# A minibinder on a helix-turn-helix regulator

The surface this binder covers is mostly helical, with aromatic and aliphatic side chains set among small residues and scattered charges. It belongs to a helix-turn-helix transcriptional regulator from Pseudomonadota. The 63-residue minibinder meets it with two helices and an N-terminal loop.

Target sequence: MEDRYAYIIEAAKGLFIRYGVKRTGMNDIAEAASISRQTLYKAFANKDEVLQATIRSLADKVVLDIEAGLGKAEGLGAQLDVIFKHTVIEHYDFLQSSPNAEDIIAGVTASSQEELEAGAQRNTEIIARVLVPYSGSIEKCGLIVSQYADFVQRSATAAKYNAKSRKHLLELLAALRVSALKVTGAS

Starting binder: SKKFSKKERENFKLAFLDYASEQYKKLKEEDDDDDDSEEKEKKLEKKIEKLFKKLVKALGFEE

Modelled complex:
């Protein structure tokens, strides 16, 4: 959908990671993408639009990685492992390794909330999809599939900011995984 | 059926607290210091308590 500008987005992503959002300018992006400033401004009005497109591109890749992994996963537990790997664990590892994590988070928070919410909603919908086969069991617990999926998605996402270590993060995700198996009756 | 260990129950409760914190954070971002913000907070609190009670029952976290 937006892949005709993928080379600009890839160049910008590299700069945001290496130098942060605040210190990356449109001139830097044009130079890294080997295009004129005029060509860049025809595609994106400003840096915020480039950042927003970068966030959408990363979210799209997460979905592709999840779908590929779900094609190989047998059972709800394995499906959740795939989802947590790509939506939580990889993101946690990236933030832990990034020299500019604070600046990147601040920039994304300031200008890309709609893109973050859209990504979170897509993740919730994927979780709901793997839960749908168990909707009867979930409803017997007094829960709605979409409500439970939203809880799982938000709890897992929050865990990467509140976990005391990578081990603790995995333990929090394991507890969510066990809860899902219990609520659904899946083995 | 799968049993929760004591550690898993504690971690699930922590994960639920994280969820609750995020819900309150979103409420503060949408709201201002007007007269009905306290009522909205109480309404959210009831929703969160209701969800927790349903989960505790479903998971067998009983006394």
């Amino acid at each position: 959908m937006e892949d005709r500008y993928a080379y600009i987005i890839e160049a910008a992503k590299g700069l945001f990671i290496r130098y942060g959002v605040k210190r990356t300018g449109m001139n830097d992006i044009a130079e890294a993408a080997s295009i004129s400033r005029q060509t860049l401004y025809k595609a994106f009005a400003n840096k915020d639009e480039v950042l927003q497109a970068t966030i959408r591109s990363l979210a799209d890749k997460v979905v592709l990685d999840i779908e590929a992994g779900l094609g190989k996963a047998e059972g709800l537990g394995a499906q959740l492992d795939v989802i947590f790997k790509h939506t939580v664990i990889e993101h946690y590892d990236f933030l832990q390794s990034s020299p500019n994590a604070e600046d990147i988070i601040a920039g994304v928070t300031a200008s890309s909330q709609e893109e973050l919410e859209a990504g979170a909603q897509r993740n919730t919908e994927i979780i709901a999809r793997v839960l749908v086969p168990y909707s009867g069991s979930i409803e017997k617990c007094g829960l709605i599939v979409s409500q439970y999926a939203d809880f799982v998605q938000r709890s897992a996402t929050a865990a990467k900011y509140n976990a005391k270590s990578r081990k603790h993060l995995l333990e929090l995700l394991a507890a969510l995984r066990v809860s899902a198996l219990k609520v659904t009756g899946a083995s | 059926s799968k049993k929760f260990s004591k550690k898993e129950r504690e971690n699930f409760k922590l994960a639920f607290l994280d969820y609750a914190s995020e819900q309150y954070k979103k409420l503060k971002e949408e709201d201002d210091d007007d007269d009905d913000s306290e009522e909205k907070e109480k309404k959210l609190e009831k929703k969160i308590e209701k969800l927790f009670k349903k989960l505790v029952k479903a998971l067998g976290f009983e006394e």

All structures here are modelled, and all binding effects are predicted from them rather than measured. Each round makes a swap in the incumbent, the best design so far. Residues numbered above 100 are the target's, and the others named here are the binder's.

## The helices facing target F151

Q: Would F to I at position 16 be a gain or a loss for binding?

A: A large predicted loss. F16, in the first helix, rests against target F151, and with isoleucine the binder has no reliable modelled placement. A shorter, branched side chain probably cannot replace the contact between two rings.

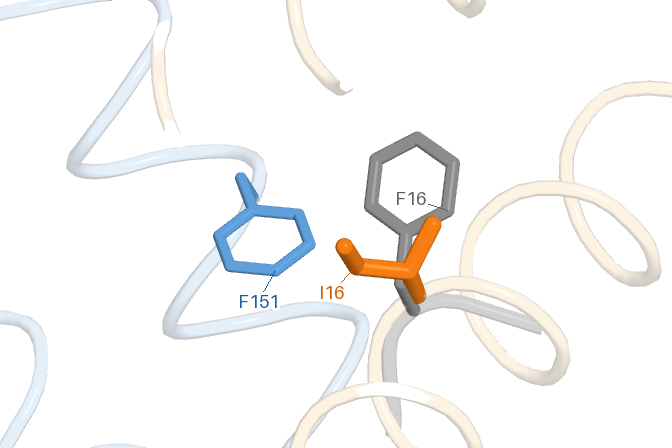
F to I at position 16 beside target F151, with the old side chain gray, the new one orange and the target blue. Throughout, dashed lines are the polar contacts of just the one model drawn; the discussion ignores those that don't recur across predictions.

Q: Would you expect Y to H at position 19 to destabilise the complex?

A: Yes, it is likely much less stable. Y19 lies against target F151 and R154, whereas the histidine variant cannot be placed with confidence. Its smaller, more polar ring may cover too little of this surface.

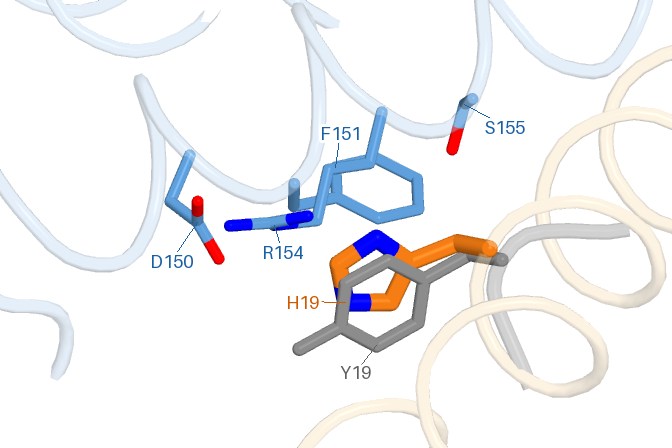
Y to H at position 19, overlaid on the incumbent's pose near target F151 and R154.

Q: Might Y to V at position 19 make a poorer binder?

A: Yes, far poorer binding is expected. The modelled pose is again uncertain. Both substitutions suggest that spanning target F151 and R154 takes a large side chain like tyrosine.

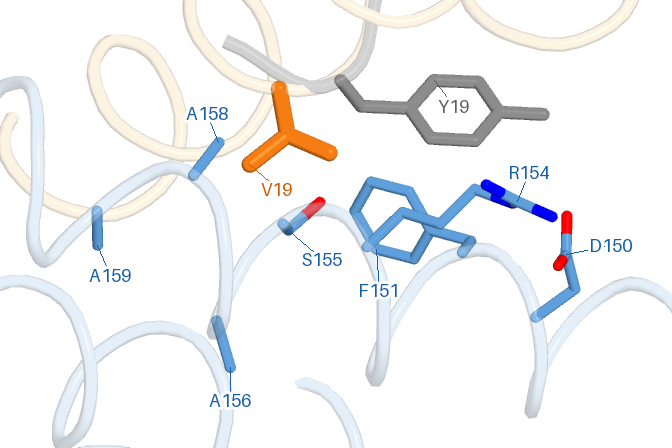
Y to V at position 19, overlaid on the incumbent's pose near target F151, R154 and S155.

Q: Should we prioritize L to Y at position 51?

A: There is no particular reason to, as predicted binding is similar. L51, in the second helix, only grazes target L143 and F151, while tyrosine settles against Q147 and F151. A58 gains target L143, but K2 loses V178, and K54 loses L143 and its hydrogen bond to G142. These changes may cancel, and the incumbent stays.

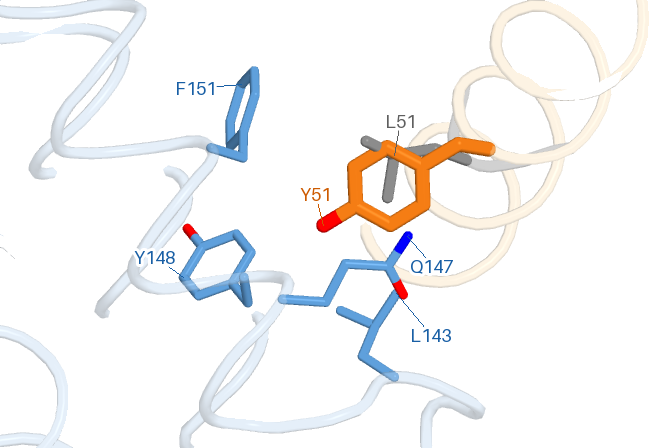
L to Y at position 51, with target L143, Q147, Y148 and F151.

## Around target N162, K182 and G142

Q: Is D to M at position 18 a gain or a loss?

A: A large predicted gain, and this variant becomes the incumbent. D18 touches target A158 and hydrogen-bonds to N162, while methionine contacts A159, N162 and L172. L14 also gains target L172 and E22 gains A158, though A15 loses its backbone hydrogen bond to S155. Partly burying a carboxylate is costly, so removing aspartate may matter more than adding methionine.

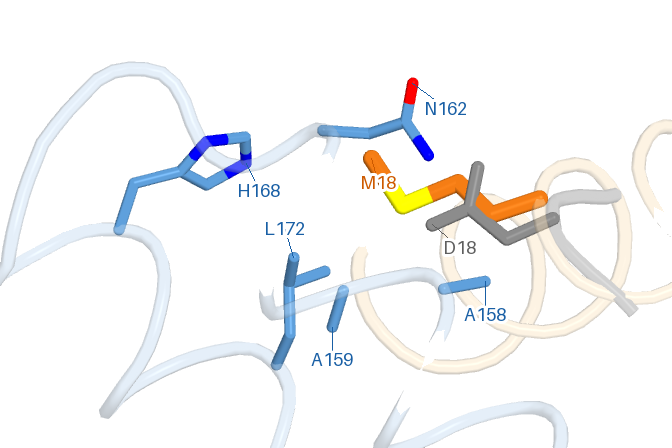
D to M at position 18, with target A158, A159, N162 and L172.

Q: Would K to E at position 3 destabilise the complex?

A: No, stability likely stays about the same. K3, in the loop, has no lasting target contact, and glutamate only brushes K182. Such a loose meeting of opposite charges probably offers little, and the swap is dropped.

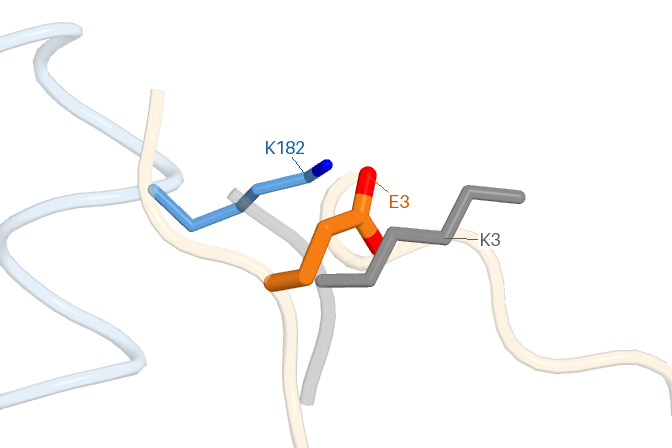
K to E at position 3, with target K182.

Q: Might K to G at position 54 weaken binding?

A: Yes, poorer binding is expected. K54 hydrogen-bonds to the backbone of target G142 and leans on L143, while glycine scarcely reaches C141 and L143. Losing that hold on the target's loop is a plausible cause, and glycine may also loosen the binder's helix.

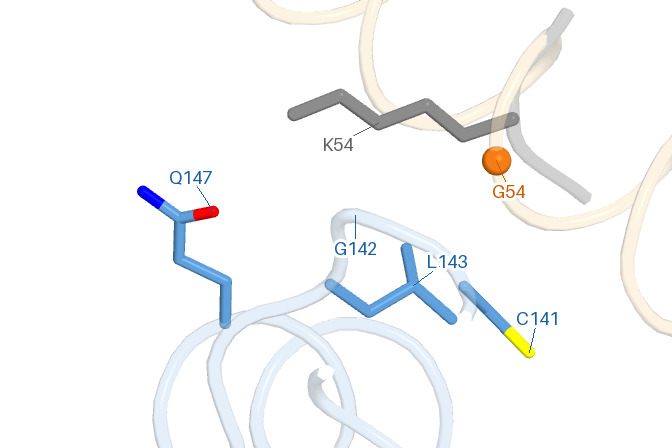
K to G at position 54, with target C141, G142 and L143.

Q: Does E to K at position 49 deserve priority?

A: Not especially, since predicted binding hardly moves. Neither side chain engages the target steadily from this spot on the second helix, which probably explains why reversing the charge is tolerated. E49 stays.

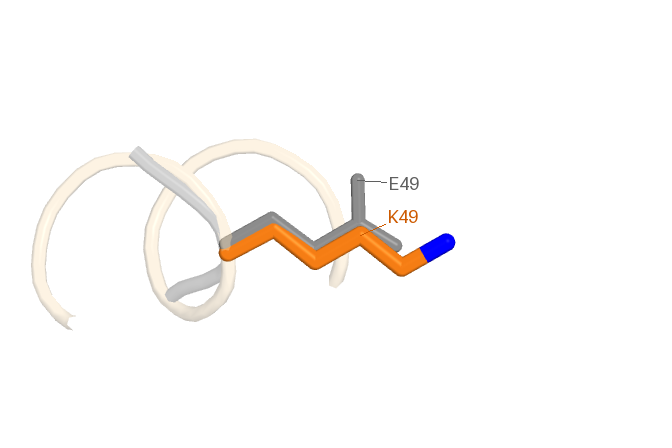
E to K at position 49, with no target residue close enough to draw.

## The N-terminal loop

Q: Would F to L at position 4 be a gain or a loss?

A: A predicted gain, and L4 joins M18 in the incumbent. Leucine keeps phenylalanine's contacts with target V178 and S179 and adds K182, although M18 loses A159 and L51 loses Q147. The aliphatic side chain may fit better beside the hydrocarbon stem of K182.

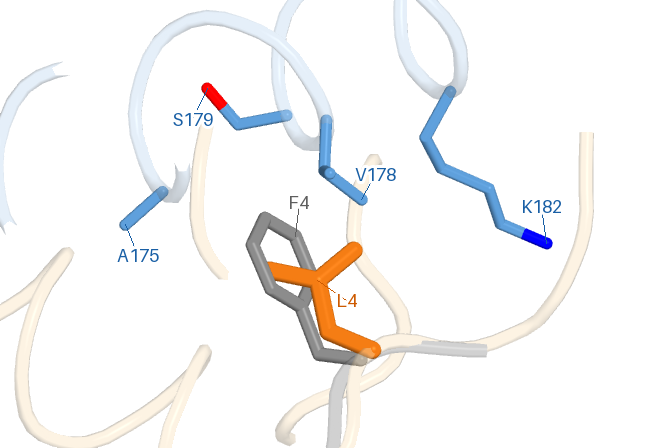
F to L at position 4, with target V178, S179 and K182.

Q: Would you expect K to V at position 2 to destabilise the complex?

A: No, it is likely about as stable. K2 skims target K182, whereas valine contacts L181 and K182 and forms a backbone hydrogen bond to K182. The added contacts do not explain the flat result, and K2 remains.

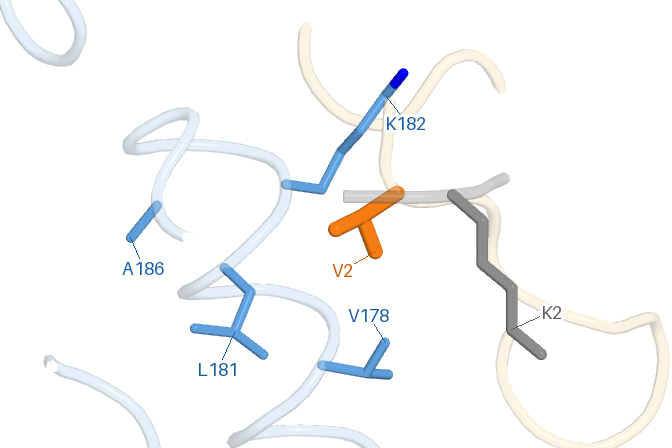
K to V at position 2, with target V178, L181 and K182.

Q: With L4 now next door, might K to E at position 3 give poorer binding?

A: No, binding should be similar. Neither residue holds a target contact in this setting, and the incumbent keeps K3.

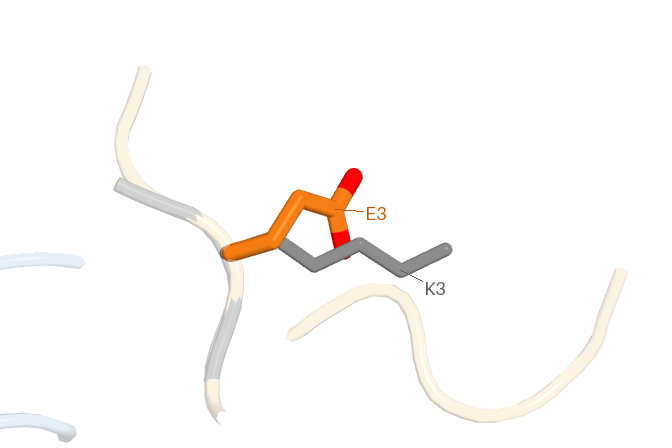
K to E at position 3, with no target residue within drawing range.

## Along the second helix

Q: Should we prioritize L to Y at position 55?

A: No, move it down the list, because predicted binding falls. L55 nestles against target Y148 and F151. Tyrosine keeps both and adds L143, and M18 regains A159, but L51 loses F151 and K54 no longer packs against G142. The bulkier ring may nudge its neighbours out of place.

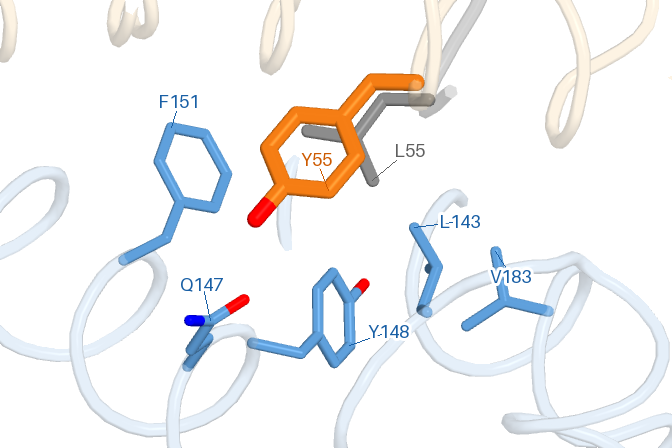
L to Y at position 55, with target L143, Y148 and F151.

Q: Is S to A at position 37 a gain or a loss?

A: Neither, by prediction, so S37 stays. Alanine generally favors helices, but neither residue makes a persistent target contact here.

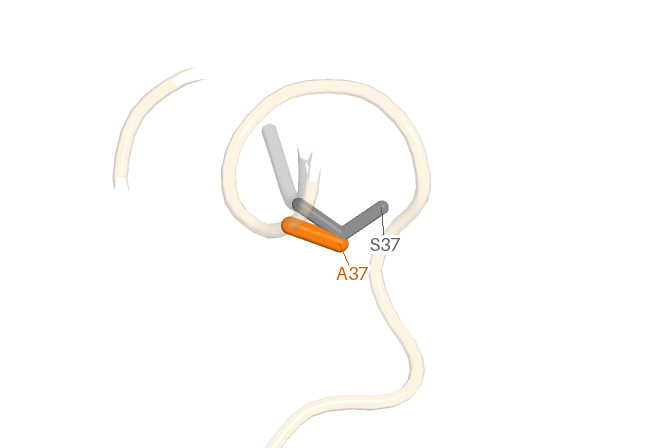
S to A at position 37, with no target residue near enough to show.

## Across the target's helical face

Q: Would E to F at position 8 destabilise the complex?

A: Yes, it is likely destabilised. E8, in the first helix, touches target V178, and phenylalanine adds A175 and S179. A15 regains its hydrogen bond to target S155, and M18 regains A159. However, L4 loses V178, F12 loses L176, and E22 loses its hydrogen bond to N162. The ring may crowd a patch that L4 and F12 already occupy.

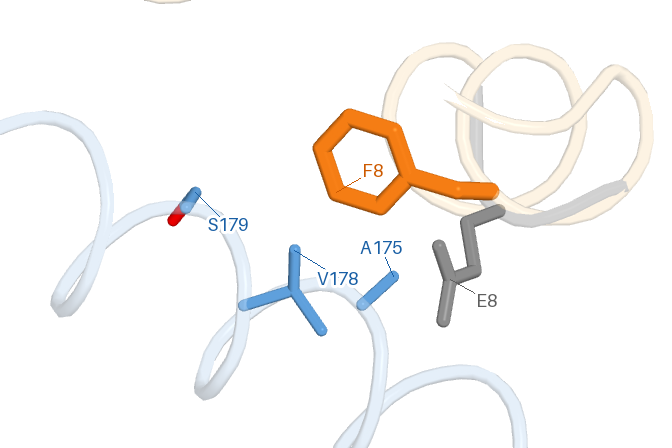
E to F at position 8, with target A175, V178 and S179.

Q: Might M to G at position 18 be expected to weaken binding?

A: No, binding should be similar, and M18 stays. Methionine lies against target A158, N162 and L172, while glycine only grazes A158 and N162. N11 picks up target L172, and E22 loses A158 and its hydrogen bond to N162. This suggests that the earlier gain came mainly from removing aspartate.

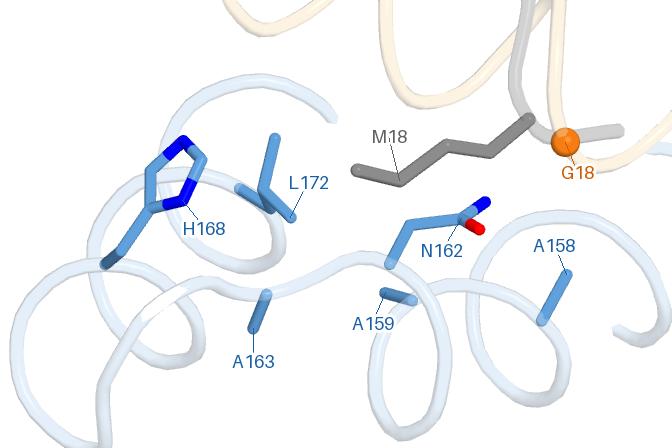
M to G at position 18, with target A158, N162 and L172.

Q: Is S to D at position 1 worth prioritizing?

A: Not particularly, as predicted binding is about unchanged and S1 remains. Serine's contact with target K182 becomes a salt bridge with aspartate. At a chain end, water and mobility may blunt that attraction.

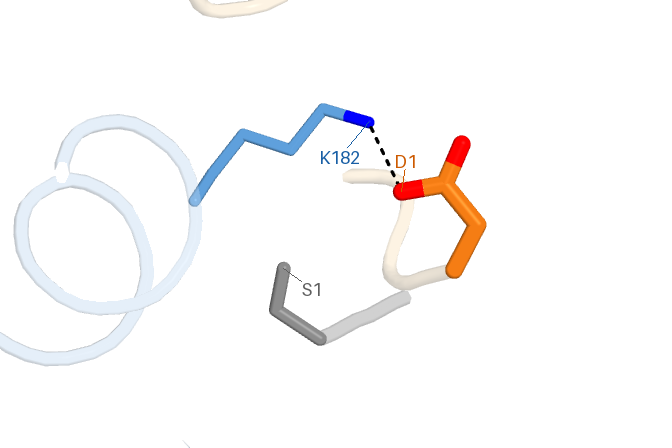
S to D at position 1 beside target K182, with the old binder overlaid on the new pose.

Q: Would L to G at position 51 be a gain or a loss?

A: A large predicted loss. In this incumbent L51 rests on target F151, and the glycine variant has no dependable pose. Since tyrosine is tolerated in an earlier round, the position probably needs bulk, whether to cover F151 or to support the binder's own fold.

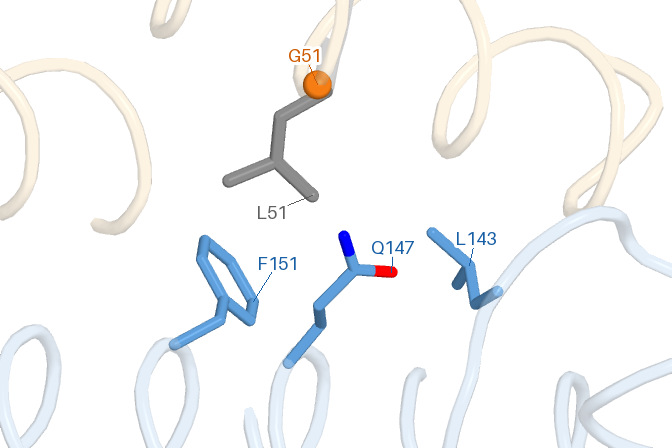
L to G at position 51, with target L143, Q147 and F151.

## The whole interface

The best design carries D to M at position 18 and F to L at position 4. It is predicted to bind far better than the start, and its interface is modelled with confidence.

Final binder: SKKLSKKERENFKLAFLMYASEQYKKLKEEDDDDDDSEEKEKKLEKKIEKLFKKLVKALGFEE

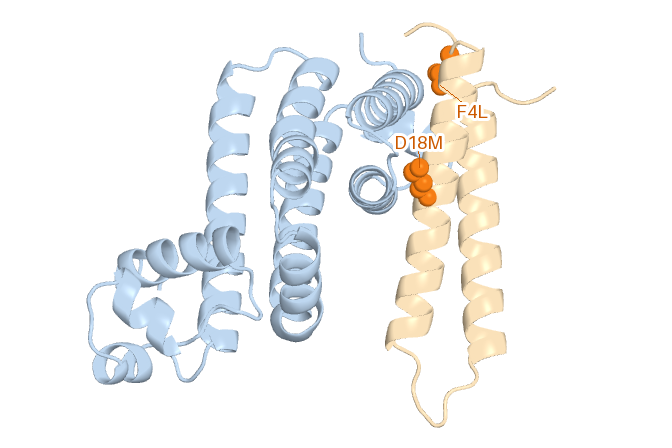
The final complex, with the target pale blue, the binder pale orange and the changed side chains, L4 and M18, as orange spheres.

The predictions favor a hydrophobic cluster around target F151, with large aromatics at binder positions 16 and 19, bulk at 51, and leucine over tyrosine at 55. F12 joins that cluster but is untested. They also favor leucine over phenylalanine at 4, lysine over glycine at 54 beside the target's loop, and an uncharged residue at 18, where methionine and glycine fare alike.

The swaps tried at positions 1, 2, 3, 37 and 49 make little predicted difference. The choices to avoid, on these predictions, are aspartate at 18, smaller side chains at 16 and 19, glycine at 51 or 54, and rings at 8 or 55 that add contacts while their neighbours lose them.